Scientist: The target is a putative amidase domain-containing protein from Negativicutes. Its site is mostly loops, and the binder is a 69-residue, three-helix minibinder.

Target: MAIVLNRQKAVEYAQKYWDEESGNYNKLFPHFDGNDCTNFVSQCWNYAGIPRNPNWNVSFVPGATTKSWTIVDDFAEYMTNTSSADTEDGLSIAVMKWDSNEVTIGDIIQFYSESEEHDGWYHSVIISKIDPVYGICYAAHTKHHLQRPLSDVYPNGGVTEVRFICPRYDE

Starting binder: QIDFNLPQIREQVRNAIDAIEPKTPEGFAQLEELRAELRLGIAKVSDPEIRQAFEKFLAEVEEMMRLAA

Predicted structure:
């Protein structure tokens, strides 16, 4: 069972639903006020072809949401661990990358900080554009953005490390 | 990382149901998905007050599907 990310669909979803502050988030999914970043990128990837299952799912019913859907480290572990998903080739859905030259739209960025406000991997965002002038730009919830340059926050804006979660198979 | 808040959850479920247009192919598919997710979630709930609240939503979704079929 090949799991393939449609990169354009991921970006289309982000473009439609990025503005959570205006109430313009997808009402058919739970919204976690104040802590919605990983939920948002999970929705983007689900819309783009990554299937929900008992190990990666979100629910309005309390206790039925998986950590892998909403929690930064658990999302990364689920997507990059070869034992997490039932894939045709036994390989992980995604591959962790550390080089910004290997990424493009639809890839997930996770932010690391050693600040008083954040300790560790604390945020998930989705690459929404590779701009000729500003480089990598991302969409996010908590805080809402459509196309914020990564260079605004990394490496000199409070984010001291990034990692990229990139689909193994794309279209 | 998500705090449990039944009144807020009830409001969100109401908003989800109200956003669905049941007599369109897309809306009916959304109802099918919501029904499936409610069923799966209810099966995991041990608190009877919470279960009852979501069983009422499930019954509403099922009735909407019946009327739209």
């Amino acid at each position: 069972m090949a799991i393939v990310l449609n990169r354009q669909k991921a970006v289309e979803y982000a473009q439609k639903y990025w503005d959570e502050e205006s109430g313009n988030y997808n009402k058919l999914f739970p919204h976690f006020d104040g802590n919605d970043c990983t939920n948002f990128v999970s929705q983007c990837w689900n819309y783009a072809g990554i299937p929900r299952n008992p190990n990666w799912n979100v629910s309005f019913v309390p206790g039925a949401t998986t950590k892998s859907w909403t929690i930064v480290d658990d999302f990364a572990e689920y997507m990059t661990n070869t034992s997490s998903a039932d894939t045709e080739d036994g390989l992980s859905i995604a591959v962790m990358k550390w080089d910004s030259n290997e990424v493009t739209i639809g890839d997930i960025i996770q932010f690391y900080s050693e600040s008083e406000e954040h300790d560790g991997w604390y945020h998930s965002v989705i690459i929404s554009k590779i701009d000729p002038v500003y480089g990598i730009c991302y969409a996010a919830h908590t805080k809402h953005h459509l196309q914020r340059p990564l260079s605004d926050v990394y490496p000199n804006g409070g984010v001291t490390e990034v990692r990229f979660i990139c689909p193994r198979y794309d279209e | 990382q998500i705090d449990f808040n039944l009144p807020q959850i009830r409001e969100q479920v109401r908003n989800a149901i109200d956003a669905i247009e049941p007599k369109t192919p897309e809306g009916f598919a959304q109802l099918e998905e919501l029904r499936a997710e409610l069923r799966l979630g209810i099966a995991k709930v041990s608190d009877p007050e919470i279960r009852q609240a979501f069983e009422k939503f499930l019954a509403e979704v099922e009735e909407m599907m019946r009327l739209a079929a």

How do they meet?

Colleague: The binder's helices gather around target Phe60, Val61 and Pro62, with Leu28 alongside, while its N-terminus reaches target Asn35, Thr70 and Ile71. All structures and binding outcomes here are computed, not measured.

Scientist: I can only afford mutants that improve binding. Does A16D/L34T/E37Y qualify?

Colleague: It doesn't; predicted binding plummets, leaving no reliable pose. Binder Ala16 and Leu34 pack against target Phe60, and Glu37 forms a salt bridge with target Arg52. The mutations make that greasy contact more polar and remove the ion pair; either could hurt.

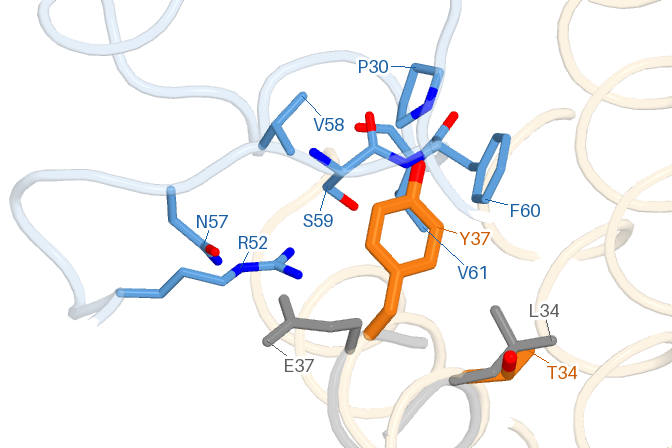
E37Y and L34T, overlaid on the earlier pose near target Arg52 and Phe60, with old side chains gray, new ones orange and target residues blue. Each close-up shows one of several predicted models, with close polar atoms joined by dashes; the text counts only contacts that most of the models share.

Scientist: Suppose we introduce F4D/I9F/G41M. What happens?

Colleague: Probably little change in predicted binding. The pose shifts: binder Asp4 gives up target Pro62, but Phe9 meets target Phe32 and Phe60, and Met41 covers target Phe60 through Pro62. New packing may offset the losses, which include the salt bridge.

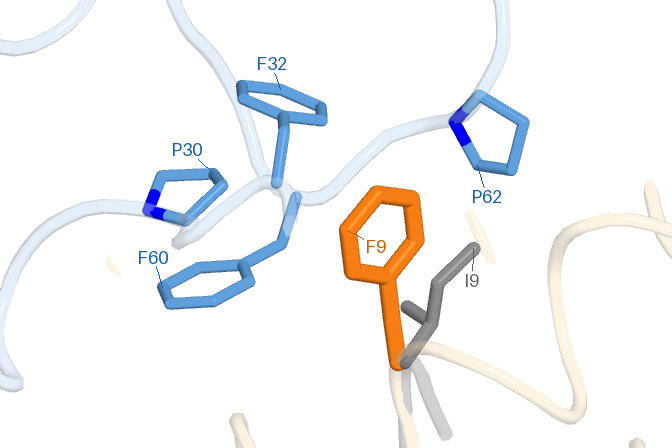
I9F beside target Phe32, Phe60 and Pro62.

Scientist: Does Q12R/E37A/F54H compromise binding relative to the current lead?

Colleague: Yes, severely in the prediction, and the placement becomes uncertain. In the lead, binder Gln12 hydrogen-bonds to the backbone of target His31, and Phe54 covers target Phe60 through Pro62. Both are altered along with Glu37, so the cause is unclear.

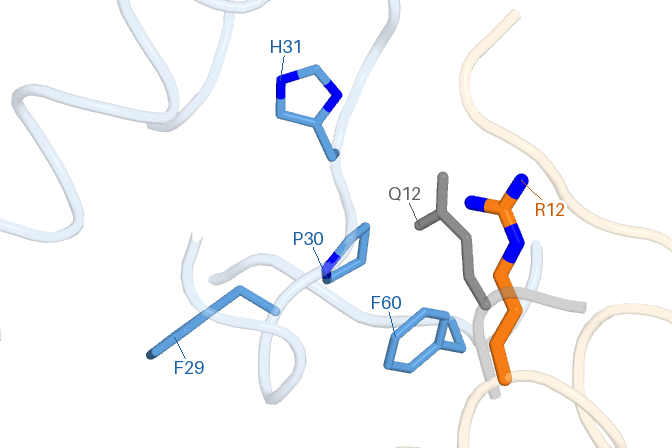
Q12R near target His31 and Phe60.

Scientist: Is I9E/E37R/L38R deleterious?

Colleague: Yes, it's predicted to be very deleterious, with no dependable pose. A charge replaces binder Ile9, which packs on target Phe60 and Pro62, and another replaces Leu38, which grazes target Val61. Arginine at 37 might also repel target Arg52.

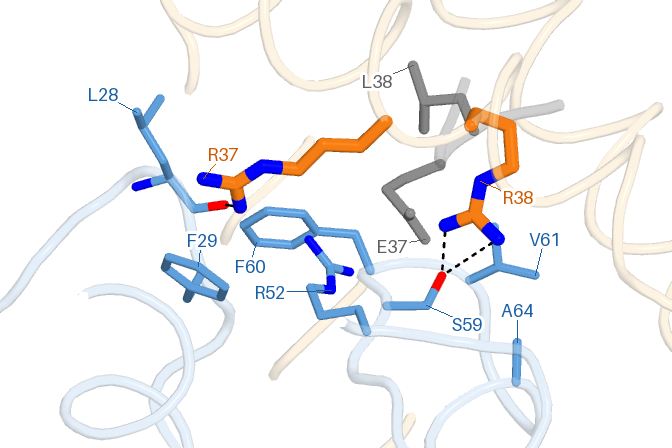
E37R and L38R near target Arg52, Phe60 and Val61.

Scientist: Does F4Y/V13I/G41A reduce binding?

Colleague: Yes, predicted binding falls. Binder Tyr4 and Ile13 keep target Pro62 and Phe60, respectively, and Ala41 meets target Val61. But Leu34 and Phe54 leave target Phe60 and the salt bridge breaks, suggesting a poorer fit.

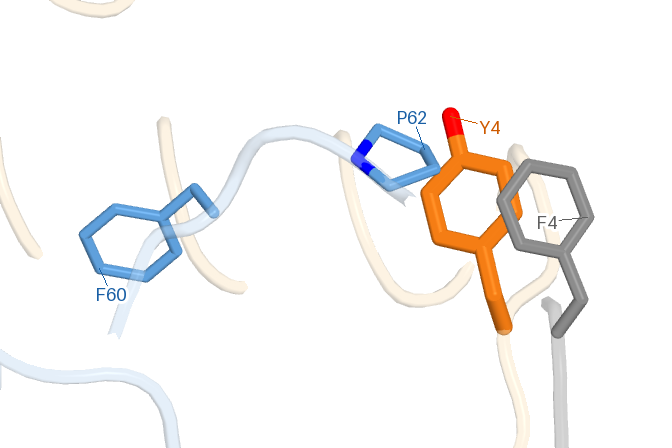
F4Y beside target Phe60 and Pro62.

Scientist: Would L34S/K44Y/F54W earn a place in my budget?

Colleague: No; modelled binding drops sharply, without a trustworthy pose. Serine removes binder Leu34's hydrophobic cover for target Phe60, tyrosine replaces Lys44 against target Ala64, and tryptophan may crowd Phe54's space.

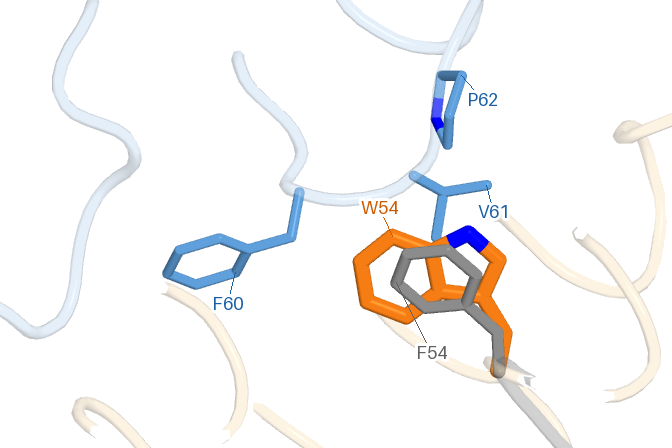
F54W overlaid on the earlier pose, beside target Phe60, Val61 and Pro62.

Scientist: What would A16F/Q30M/F54I do?

Colleague: Predicted binding hardly moves. Binder Phe16 still touches target Leu28 and Phe60, and Met30 keeps target Leu28. Ile54 loses steady contact, while binder Asp3 gains a hydrogen bond to the backbone of target Gly63, perhaps compensating.

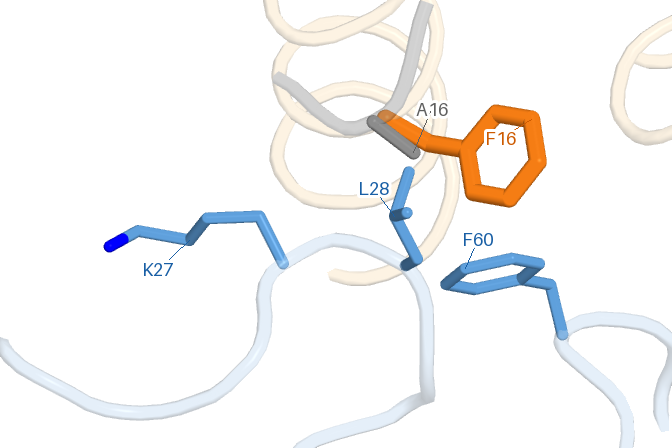
A16F beside target Lys27, Leu28 and Phe60.

Scientist: Does Q12K/E37R/G41L compromise binding?

Colleague: Yes, the predicted loss is large, and no convincing pose emerges. Lysine may not reproduce binder Gln12's hydrogen bond, position 37 reverses charge, and leucine adds bulk where binder Gly41 skims target Val61.

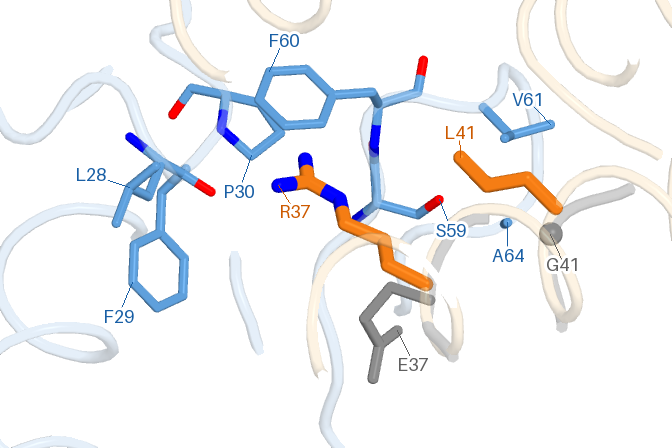
E37R and G41L overlaid on the earlier pose, near target Ser59, Phe60 and Val61.

Scientist: Is Q1N/Q8Y/E37R harmful?

Colleague: Yes, strongly so in the model, which finds no reliable pose. Shortening binder Gln1 could cost its hydrogen bonds to target Asn35 and Thr70, whereas Gln8 has little contact to lose. Suspicion gathers on replacing Glu37, though it never changes alone.

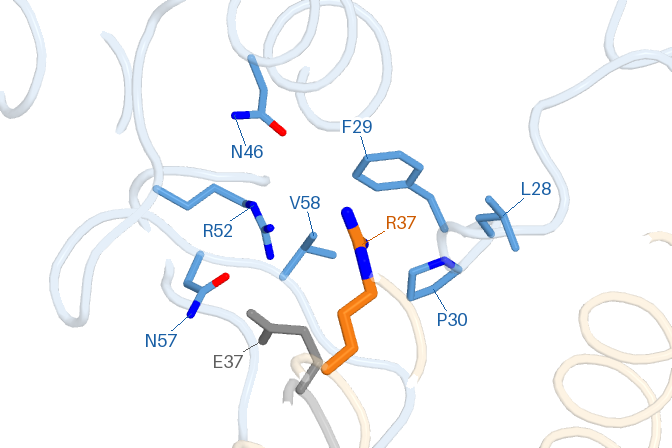
E37R near target Arg52 and Asn57.

Scientist: Does I2F/R10K/L40I reduce binding?

Colleague: No, predicted binding rises greatly, and this becomes the current lead. Binder Ile2 has no steady contact, but Phe2 packs on target Phe32. Lys10 stays off the interface and Ile40 only brushes target Asn57, so the aromatic pairing is the likeliest contributor.

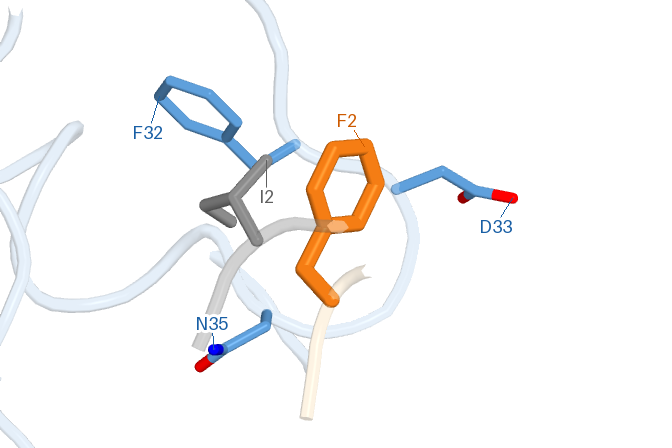
I2F beside target Phe32, Asp33 and Asn35.

Scientist: Is G41F/I42V/K44T worth paying for?

Colleague: No; predicted binding goes down. Binder Phe41 gains target Val61 and Pro62, but Val42 and Thr44 lose touch with the target. Ile9 and Leu34 also leave target Phe60, so the new ring may disturb existing packing.

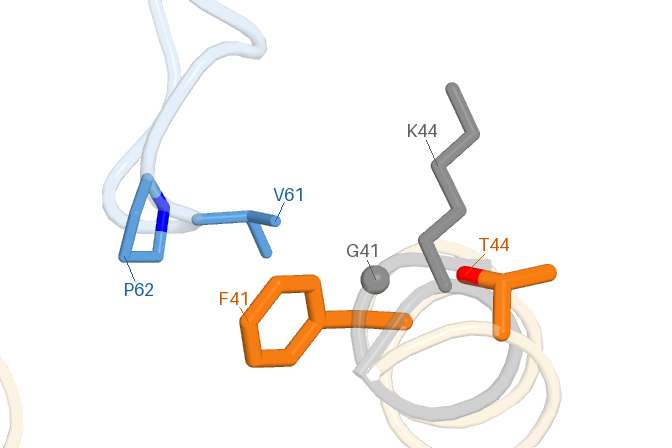
G41F and K44T near target Val61 and Pro62, with the old binder overlaid on the new pose.

Scientist: Suppose we make I9D/E33Y/F54L?

Colleague: Binding is expected to weaken greatly. Binder Tyr33 trades a salt bridge with target Arg52 for packing there and a hydrogen bond to target Asn57. The pose shifts, Asp9 loses target Phe60 and Pro62, and Leu54 keeps only Pro62. Aspartate probably suits that nonpolar surface poorly.

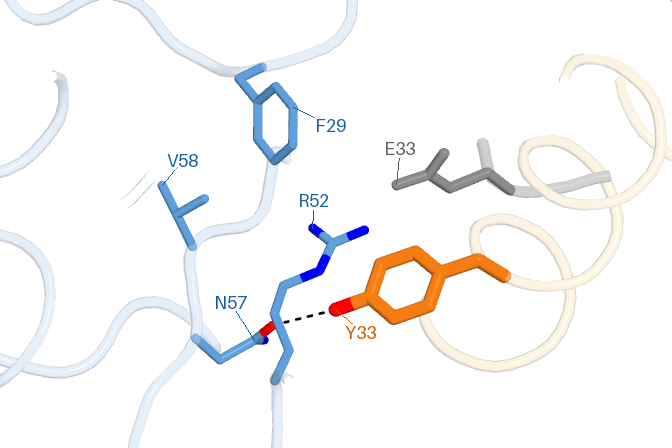
E33Y beside target Arg52 and Asn57.

Scientist: Does I40M/V45I/F54Y compromise binding?

Colleague: No, it roughly matches the lead in the prediction. Binder Met40 reaches target Val61, while Ile45 remains peripheral. Tyr54 keeps target Val61 and Pro62 and hydrogen-bonds to the backbone of target Phe60. Losses elsewhere may cancel these gains.

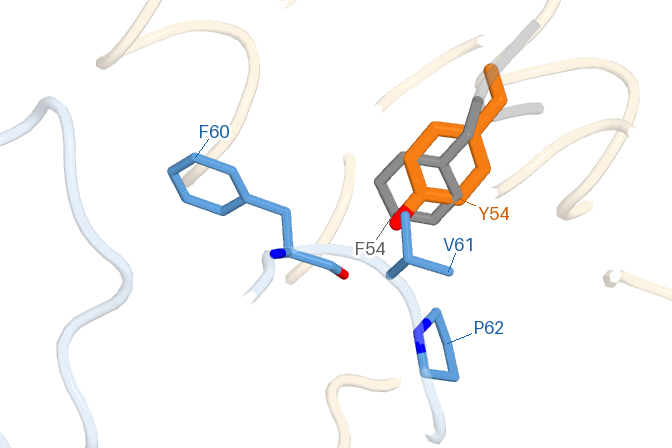
F54Y beside target Phe60, Val61 and Pro62.

Scientist: Is I9N/I20M/I42F deleterious?

Colleague: Yes, the computed loss is large. Binder Met20 keeps target Leu28 and Phe42 makes no steady contact, while Asn9 lets go of target Phe60 and Pro62. Even uncharged, a polar side chain seems unsuited to position 9.

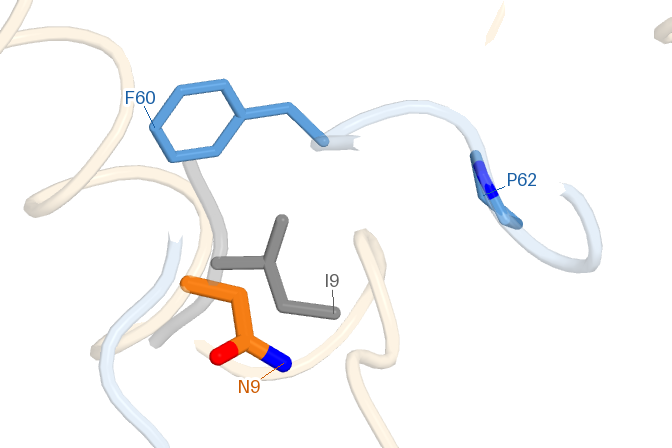
I9N near target Phe60 and Pro62.

Scientist: Does V13Y/G41M/F54L reduce binding?

Colleague: No, predicted binding holds. Binder Tyr13 extends from target Phe60 to Val61, and Met41 packs on target Val61 and Ala64, perhaps making up for Leu54 touching only Val61. So F54L can be tolerated in some company.

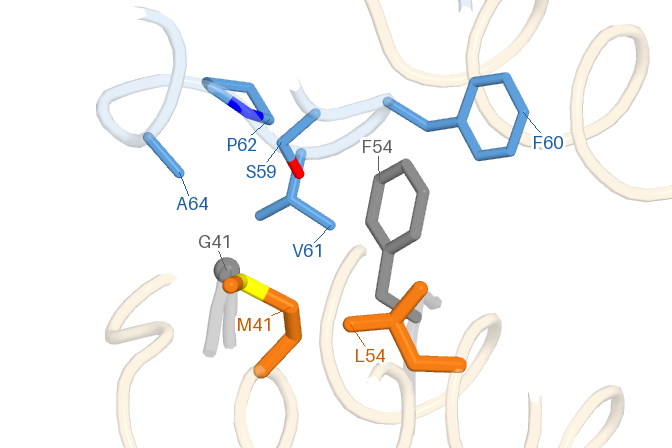
G41M and F54L near target Phe60, Val61, Pro62 and Ala64.

Scientist: Does F4L/K23E/I50K qualify for my budget?

Colleague: It does; predicted binding climbs sharply, making it the current lead. Binder position 4 moves from target Pro62 to Phe32 and Phe60, where a branched leucine may fit better. Glu23 has no steady contact, and Lys50 loosens from target Pro62. Binder Phe2 adds target Asn35, Thr70 and Ile71, but it also does so in two neutral mutants, so that alone can't explain the gain.

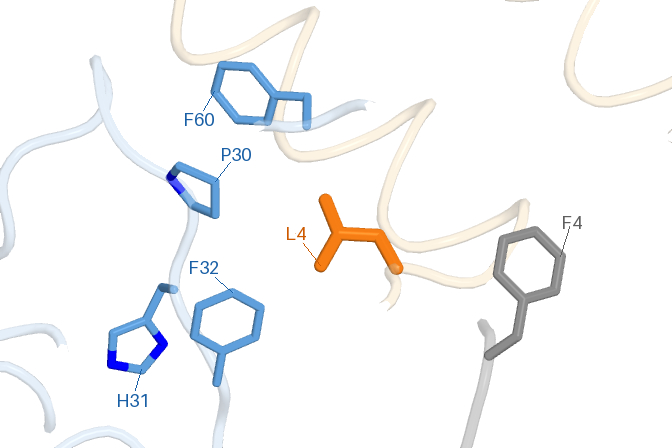
F4L near target Phe32 and Phe60, with the old binder overlaid on the new pose.

Scientist: What happens with V13L/N15D/E37N?

Colleague: Modelled binding weakens greatly. Binder Leu13 and Asp15 retain target Phe60 and Lys27, respectively. In this lead, Glu37 hydrogen-bonds to target Ser59 and the backbone of Phe60; the shorter, neutral Asn37 makes neither bond. Glutamate's value thus seems to go beyond a salt bridge.

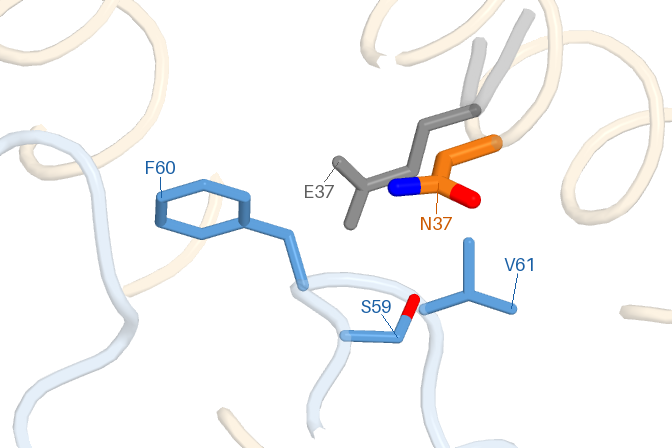
E37N beside target Ser59, Phe60 and Val61.

Scientist: Does F2I/L4F/S46T compromise binding?

Colleague: Yes, predicted binding falls steeply. Binder Ile2 keeps target Ile71 and adds Thr65, but loses Phe32, Asn35 and Thr70. Phe4 still touches target Phe32 and Phe60, and Thr46 makes no steady contact. This supports the Phe2 and Leu4 pair without separating their contributions.

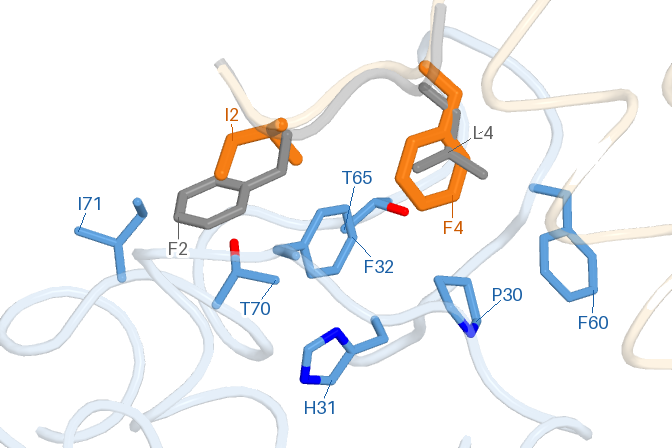
F2I and L4F near target Phe32, Phe60, Thr70 and Ile71.

Scientist: Which design is best overall?

Colleague: The one carrying I2F/R10K/L40I and F4L/K23E/I50K, predicted to bind far better than the start, with a confidently modelled interface.

Final binder: QFDLNLPQIKEQVRNAIDAIEPETPEGFAQLEELRAELRIGIAKVSDPEKRQAFEKFLAEVEEMMRLAA

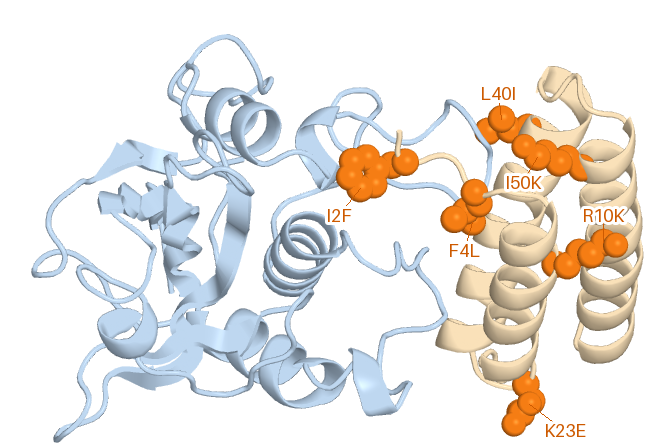
The final complex, with the target pale blue, the binder pale orange and side chains that differ from the start as orange spheres.

Scientist: So what does this target want?

Colleague: The predictions favor hydrophobic cover for its exposed loops. Binder Phe2 and Leu4 share target Phe32, while Leu4, Val13, Ala16 and Leu34 surround target Phe60. Binder Ala16, Ile20 and Gln30 meet target Leu28. Ile9 and Phe54 cover target Pro62, with position 9 favoring a nonpolar side chain and 54 accepting several hydrophobic or aromatic ones.

They also favor keeping the polar contacts to the target's loop backbone, made by binder Asp3, Gln12 and especially Glu37. Avoid replacing Glu37, putting polar residues at 9 or 34, or expecting extra bulk at 41 to help. Because the mutations all come in groups, each single-position preference remains an inference.